# Substitutions in a nanobody designed against a Parcubacteria protein

The target was a pyridoxamine 5'-phosphate oxidase N-terminal domain-containing protein from unclassified Parcubacteria.

Target sequence: MNTPQMQRSDALTFLKAHSCGSLATVSAEGTPRVRTLYYSCDDSLSVYLLTLANTRKVSDMHSHPQAAFVVTDTEKNQTLQIEGVFEEITDTATFGPMLSELTSRLFPEGKPSAPITHMDAAKPLLFKLVPTWIRFGDFSETNASKEAFSSVLQSDT

Starting nanobody, numbered sequentially along the chain: QVQLQESGGGLVQAGGSLRLSCAASRSLDNVLMMNWYRQPPGMQRELVATIFGDGETMYADSVKGRFTISRDRARNTVYLQMNSLKPEDTGVYYCNAFVSSRRDRYLYLYWGQGTQVTVSS

All structures and binding outcomes described here were computed rather than measured.

## Arg102 to Lys and Leu109 to Phe

The first mutant carried two CDR3 substitutions, Arg102 to Lys and Leu109 to Phe, and was predicted to bind more strongly than the starting design. Arg102 had made no lasting contact, whereas Lys102 formed a salt bridge with target Asp120. Phe109, like the leucine, lay against target Thr103 and Phe107, but offered them a broader, aromatic surface. Framework Tyr37 also gained a hydrogen bond to the backbone of target Gly96. Either substitution could have contributed, and the mutant became the parent.

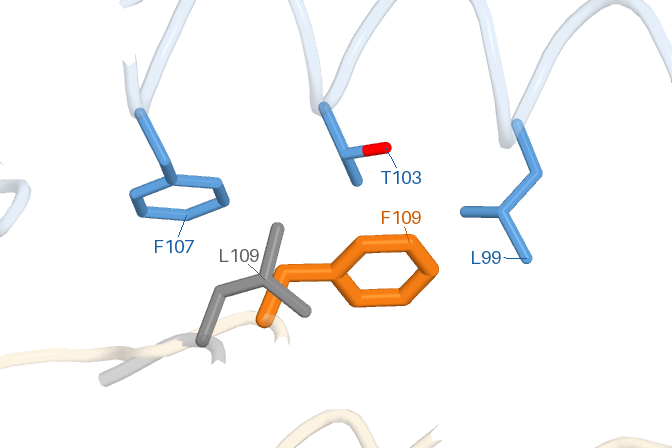
Leu109 to Phe beside target Leu99, Thr103 and Phe107, with the old side chain in gray, the new one in orange and target residues in blue. Each close-up shows one of several predicted models, with close polar atoms joined by dashes; a bond that most other predictions lack is treated as absent in the text.

## Tyr106 to Gly

Changing Tyr106 to Gly in CDR3 made little difference to predicted binding. The tyrosine had rested on target Pro112 and Ser113, and glycine kept neither contact, suggesting that the ring contributed little. The parent was retained.

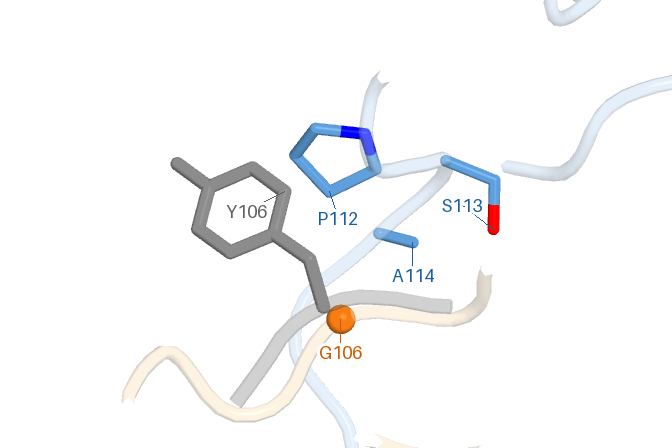
Tyr106 to Gly near target Pro112, Ser113 and Ala114.

## Asn30 to Pro and Leu32 to Phe

Taken together, Asn30 to Pro and Leu32 to Phe in CDR1 were expected to bind the target less tightly than the parent. Pro30 only grazed the target, while Phe32 added target Leu52 and Ala122 to the leucine's contact with Pro124. Framework Tyr37, however, lost its hold on target Gly96. The larger ring or the rigid proline may have disturbed the fit, and the pair was discarded.

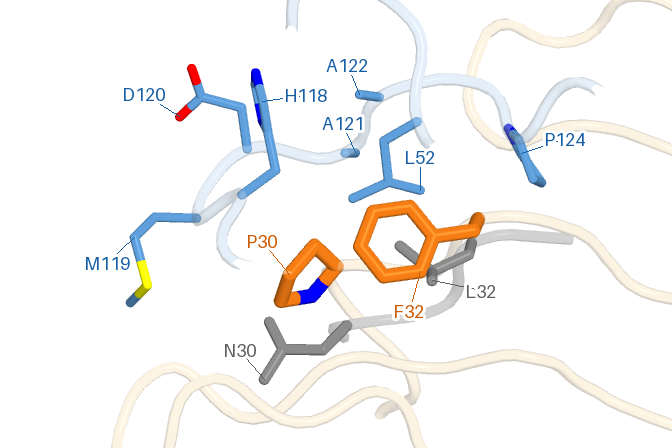
Asn30 to Pro and Leu32 to Phe with target Leu52, Met119, Asp120, Ala122 and Pro124.

## Met33 to Trp and Met58 to Ser

The mutant combining Met33 to Trp in CDR1 with Met58 to Ser in CDR2 was predicted to bind far more weakly. Both methionines had touched target Phe95, and Met33 also reached Leu99 and Pro124. The mutant could not be placed reliably on the target, so crowding by tryptophan and loss of hydrophobic surface with serine remained conjectures. Neither was kept.

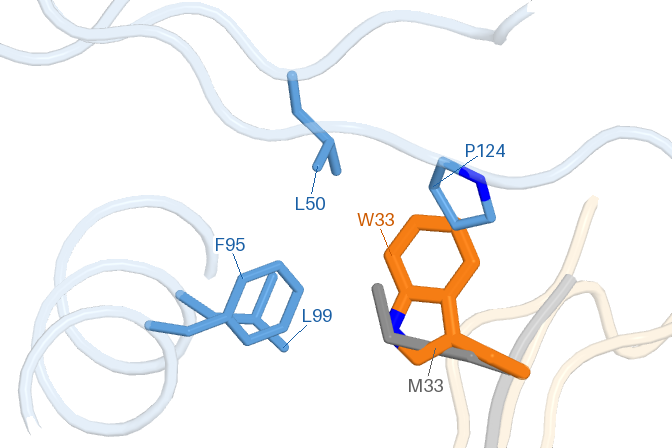
Met33 to Trp, overlaid on the parent's pose, with target Leu50, Phe95, Leu99 and Pro124.

## Tyr106 to Arg

Changing Tyr106 to Arg improved predicted binding. Arginine preserved the packing against target Pro112, reached Pro115 and donated a hydrogen bond to the backbone of Ser113. Since glycine had been tolerated here, the gain probably came from these new interactions, which suit a long side chain with a polar tip. This mutant became the parent.

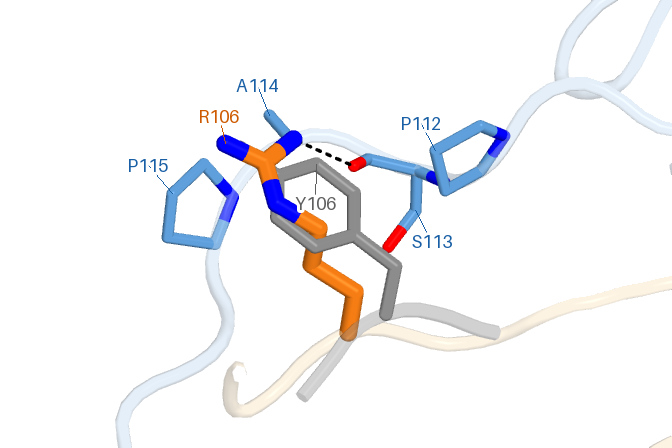
Tyr106 to Arg beside target Pro112, Ser113 and Pro115.

## Phe109 to Leu

Taken alone, the reversion of Phe109 to Leu was expected to loosen binding. In this parent the ring spanned target Leu99, Thr103 and Phe107, of which leucine retained only Phe107. The hydrogen bond from framework Tyr37 to target Gly96 also disappeared. This isolated a benefit of Phe109, which was kept.

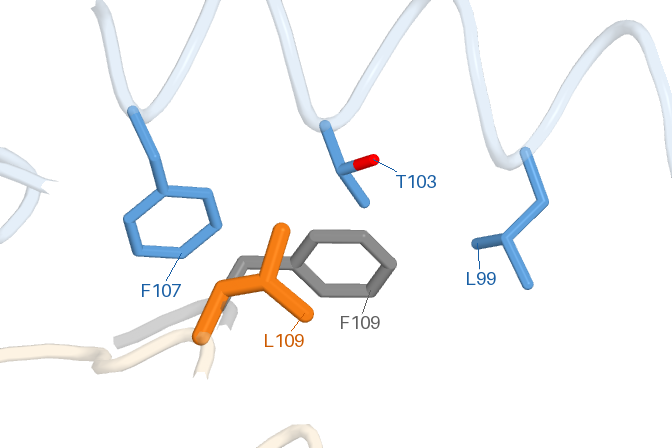
Phe109 to Leu with target Leu99, Thr103 and Phe107.

## Phe109 to Gln

The Phe109 to Gln mutant was predicted to bind more weakly than the parent. Glutamine hydrogen-bonded to target Thr103 and still touched Phe107, but no longer reached Leu99. A polar bond apparently could not replace the ring on this largely nonpolar surface, and the mutant was rejected.

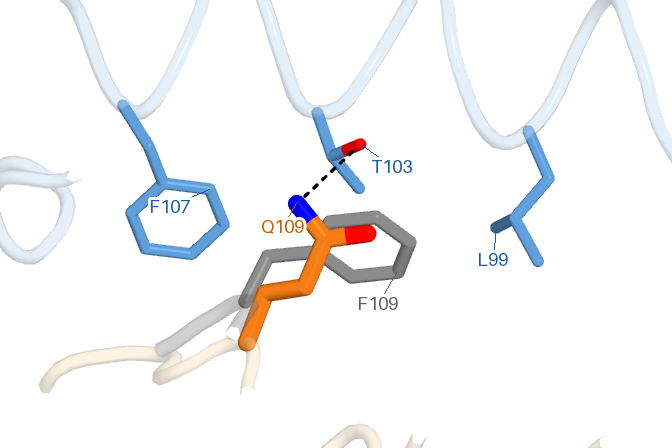
Phe109 to Gln with target Leu99, Thr103 and Phe107.

## Ser101 to Gly and Arg105 to Glu

Introducing Ser101 to Gly and Arg105 to Glu into CDR3 worsened predicted binding. Glycine gave up the serine's marginal contact with target Met119. Glu105 lost the main-chain hydrogen bond to target Ile116 and merely brushed His118. Added flexibility or a negative charge near target Asp120 may have unsettled the loop. Neither substitution was retained.

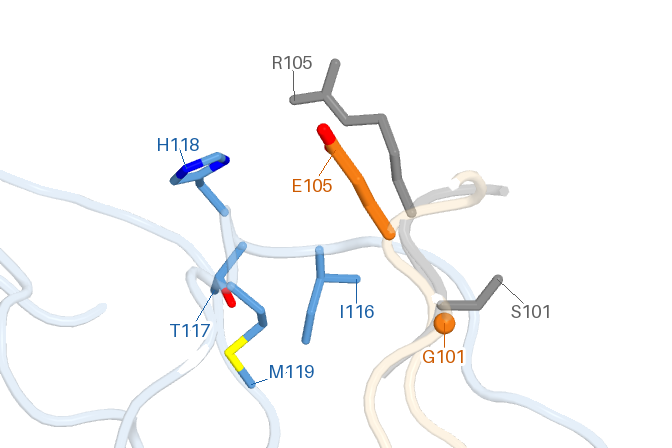
Ser101 to Gly and Arg105 to Glu along target Ile116, Thr117, His118 and Met119.

## Leu32 to Phe and Arg105 to Lys

As a pair, Leu32 to Phe and Arg105 to Lys were expected to bind less tightly than the parent. Phe32 again widened its contacts, adding target Leu52, Met119 and Ala122, and Lys105 preserved the backbone bond to target Ile116. However, binder Arg106 and Leu107 lost their hydrogen bonds to target Ser113, a plausible cost that could not be assigned to either substitution. The parent stood.

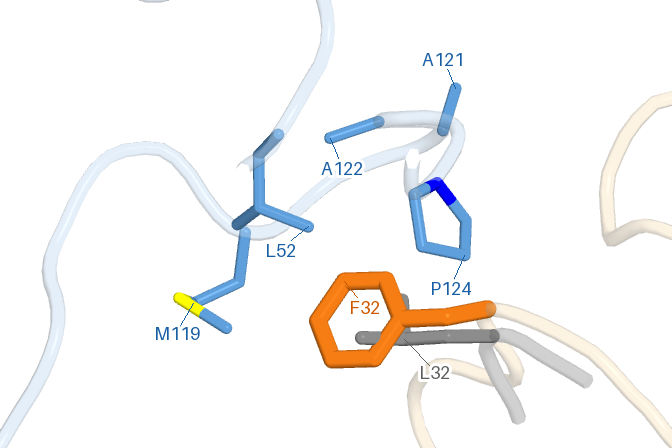
Leu32 to Phe among target Leu52, Met119, Ala122 and Pro124.

## Phe109 to Ile

The Phe109 to Ile mutant was predicted to bind more weakly. Isoleucine touched target Thr103 and Phe107 but not Leu99, and binder Phe98 shifted from target Phe107 and Pro124 toward Leu99. Hydrophobicity alone thus seemed insufficient at position 109, and phenylalanine stayed.

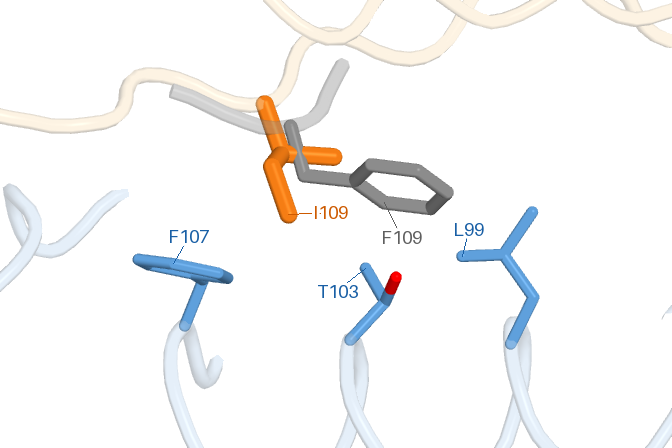
Phe109 to Ile with target Leu99, Thr103 and Phe107.

## Leu107 to Thr

Changing Leu107 to Thr in CDR3 reduced predicted binding. The backbone hydrogen bonds to target Ser113 survived, but the shorter, more polar side chain lost the leucine's packing against target Phe107 and Ile116. Binder Phe98 also parted from target Phe107. The side chain therefore appeared to matter alongside the backbone, and leucine was kept.

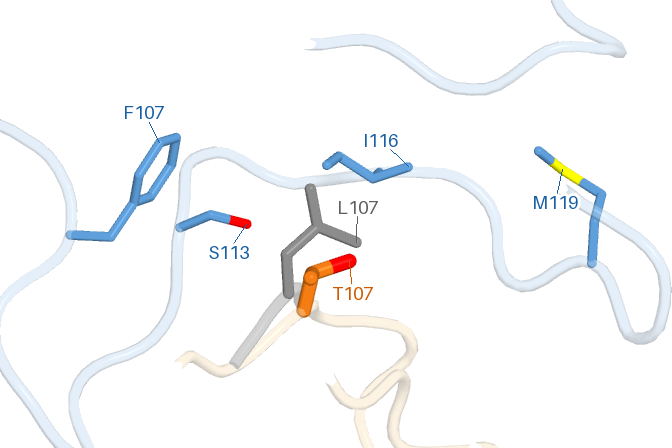
Leu107 to Thr with target Phe107, Ser113, Ile116 and Met119.

## Asn35 to His and Tyr108 to Thr

Together, Asn35 to His in CDR1 and Tyr108 to Thr in CDR3 were expected to bind much less tightly. His35 made fuller contact with target Leu99 than asparagine had, but Thr108 only skimmed target Pro112, on which the tyrosine had rested. The nanobody shifted, and its Tyr37 lost the bond to target Gly96. Either added bulk at 35 or the missing ring at 108 could have been responsible, and both substitutions were dropped.

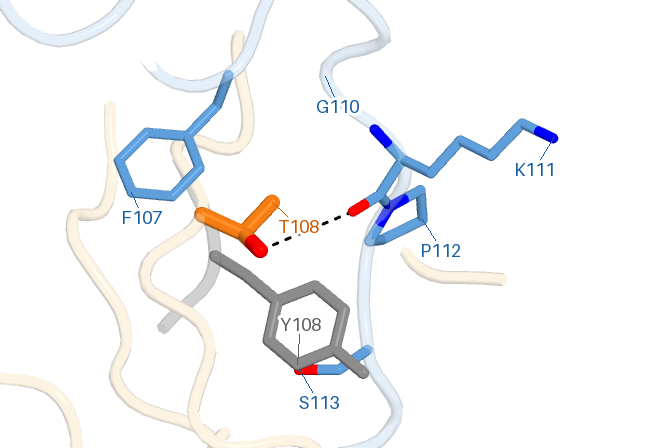
Tyr108 to Thr near target Lys111, Pro112 and Ser113.

## Phe52 to Tyr and Phe98 to Met

The mutant with Phe52 to Tyr in CDR2 and Phe98 to Met in CDR3 was predicted to bind more strongly. Tyr52 added target Pro124 to the existing contact with Lys123. Met98 held target Phe107 and Pro124 while releasing Leu50. Binder Leu32 gained target Leu52, although binder Tyr59 lost its backbone bond to target Thr92. Flexible methionine may have let the surfaces settle together, but its share was not separated from that of tyrosine. This mutant became the parent.

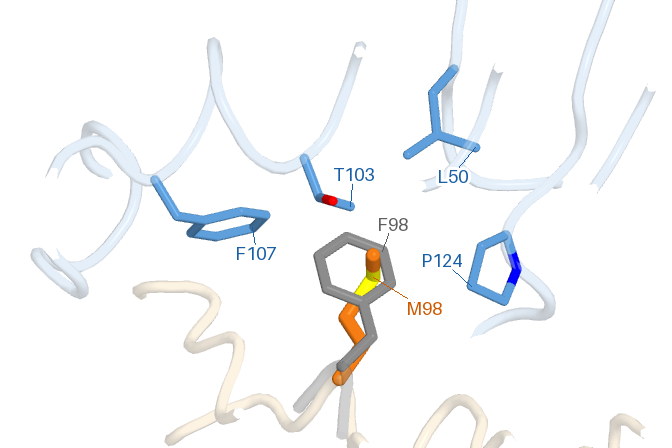
Phe98 to Met with target Leu50, Thr103, Phe107 and Pro124.

## Phe109 to Leu in the new parent

Changing Phe109 to Leu in this background worsened predicted binding. Both side chains touched target Thr103 and Phe107, so the local contacts did not explain the difference. Framework Tyr37 and Leu47 lost contact with target Gly96 and Thr92, respectively, suggesting that the ring helped to seat the nanobody against the helical surface. Phe109 was retained.

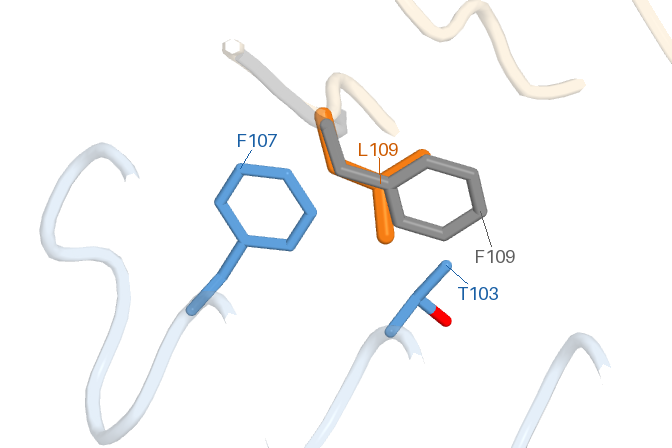
Phe109 to Leu beside target Thr103 and Phe107.

## Met58 to Leu and Tyr108 to Leu

In combination, Met58 to Leu and Tyr108 to Leu were expected to bind far less tightly. Met58 had covered target Thr90, Thr92 and Phe95, whereas the shorter, branched leucine only grazed the threonines. Leu108 lost target Pro112, and binder Leu107 lost its backbone-to-backbone bond with target Ser113. Both sites probably needed reach or shape as well as hydrophobicity, and the pair was rejected.

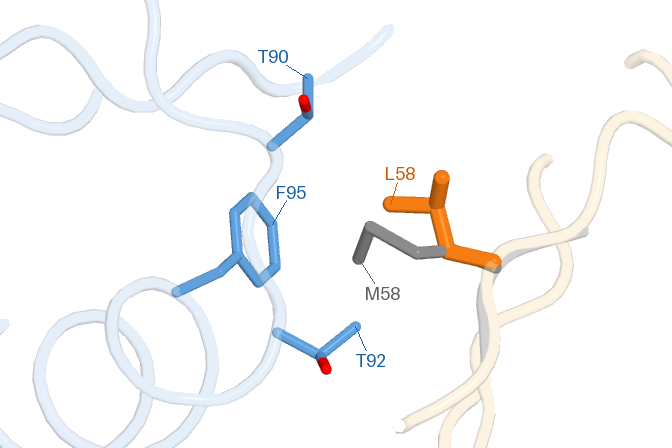
Met58 to Leu with target Thr90, Thr92 and Phe95.

## Leu107 to Trp

The Leu107 to Trp mutant was predicted to bind more weakly than the parent. Tryptophan kept the backbone bonds to target Ser113 and the contact with target Phe107, but packed against Ser113 in place of Ile116. Binder Met98 also left target Phe107. Threonine had likewise lost Ile116, suggesting that leucine was the best fit of the three, and it was kept.

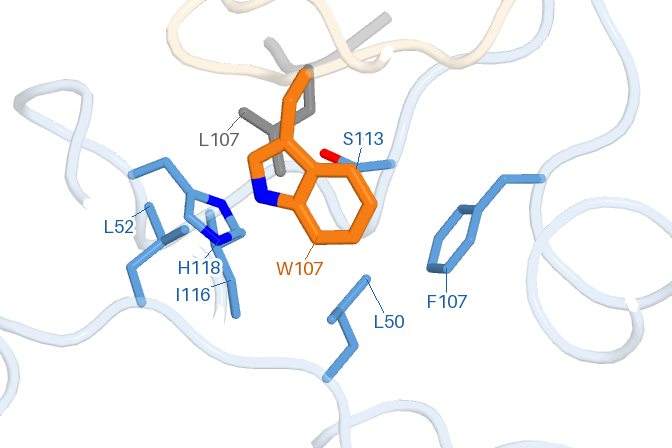
Leu107 to Trp with target Phe107, Ser113, Ile116 and His118.

## Met98 to Phe and Arg105 to Gly

Introducing Met98 to Phe and Arg105 to Gly greatly worsened predicted binding. Phe98 regained target Leu50 and kept Phe107 and Pro124. Gly105, however, lost the arginine's hydrogen bonds to the target Ile116 backbone and its packing on Met119. The contacts pointed to position 105, although neither substitution was tested alone, and neither was kept.

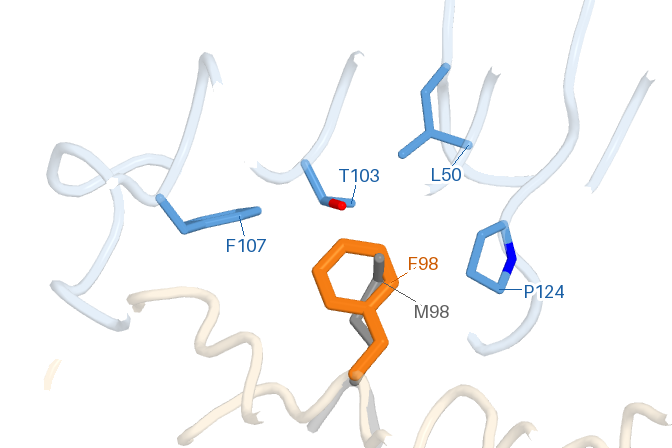
Met98 to Phe with target Leu50, Thr103, Phe107 and Pro124.

## The final design and the preferences of the target

The best design carried Phe52 to Tyr, Phe98 to Met, Arg102 to Lys, Tyr106 to Arg and Leu109 to Phe. It was predicted to bind far better than the starting nanobody, with moderate confidence in the modelled interface.

Final sequence: QVQLQESGGGLVQAGGSLRLSCAASRSLDNVLMMNWYRQPPGMQRELVATIYGDGETMYADSVKGRFTISRDRARNTVYLQMNSLKPEDTGVYYCNAMVSSKRDRRLYFYWGQGTQVTVSS

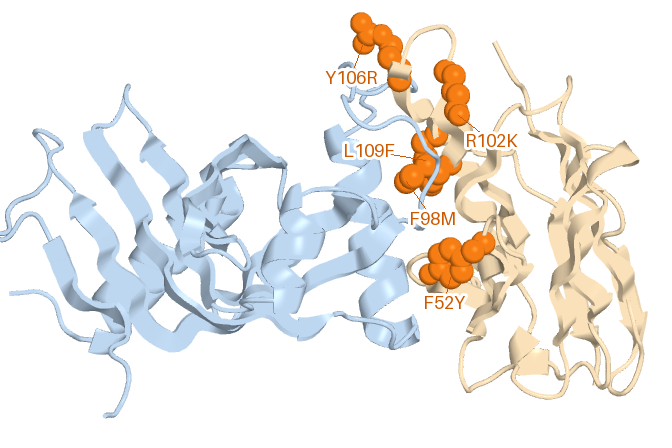
The final complex, with the target in pale blue, the binder in pale orange and side chains that differ from the start as orange spheres.

The predictions most clearly favored three CDR3 side chains: an aromatic Phe109 against target Thr103 and Phe107, a medium-sized hydrophobic Leu107 between target Phe107 and Ile116, and a long hydrogen-bond donor, Arg106, reaching the target Ser113 backbone. Leucine, isoleucine and glutamine were disfavored at 109, as were threonine and tryptophan at 107.

Support for the remaining positions came from paired substitutions and was less certain. It favored flexible methionines at binder positions 33, 58 and 98 over target Phe95, Leu99, Phe107 and Pro124, with Tyr52 against target Lys123 and Pro124, and Tyr108 on target Pro112. It also favored Lys102 opposite target Asp120 and Arg105 along the target Ile116 backbone. Mutants that enlarged binder Leu32 or Asn35, or replaced Met33, Met58, Arg105 or Tyr108, were all predicted to bind worse. Overall, the predictions disfavored local gains in contact that came at the expense of the CDR3 bonds to target Ser113 or the framework Tyr37 bond to target Gly96.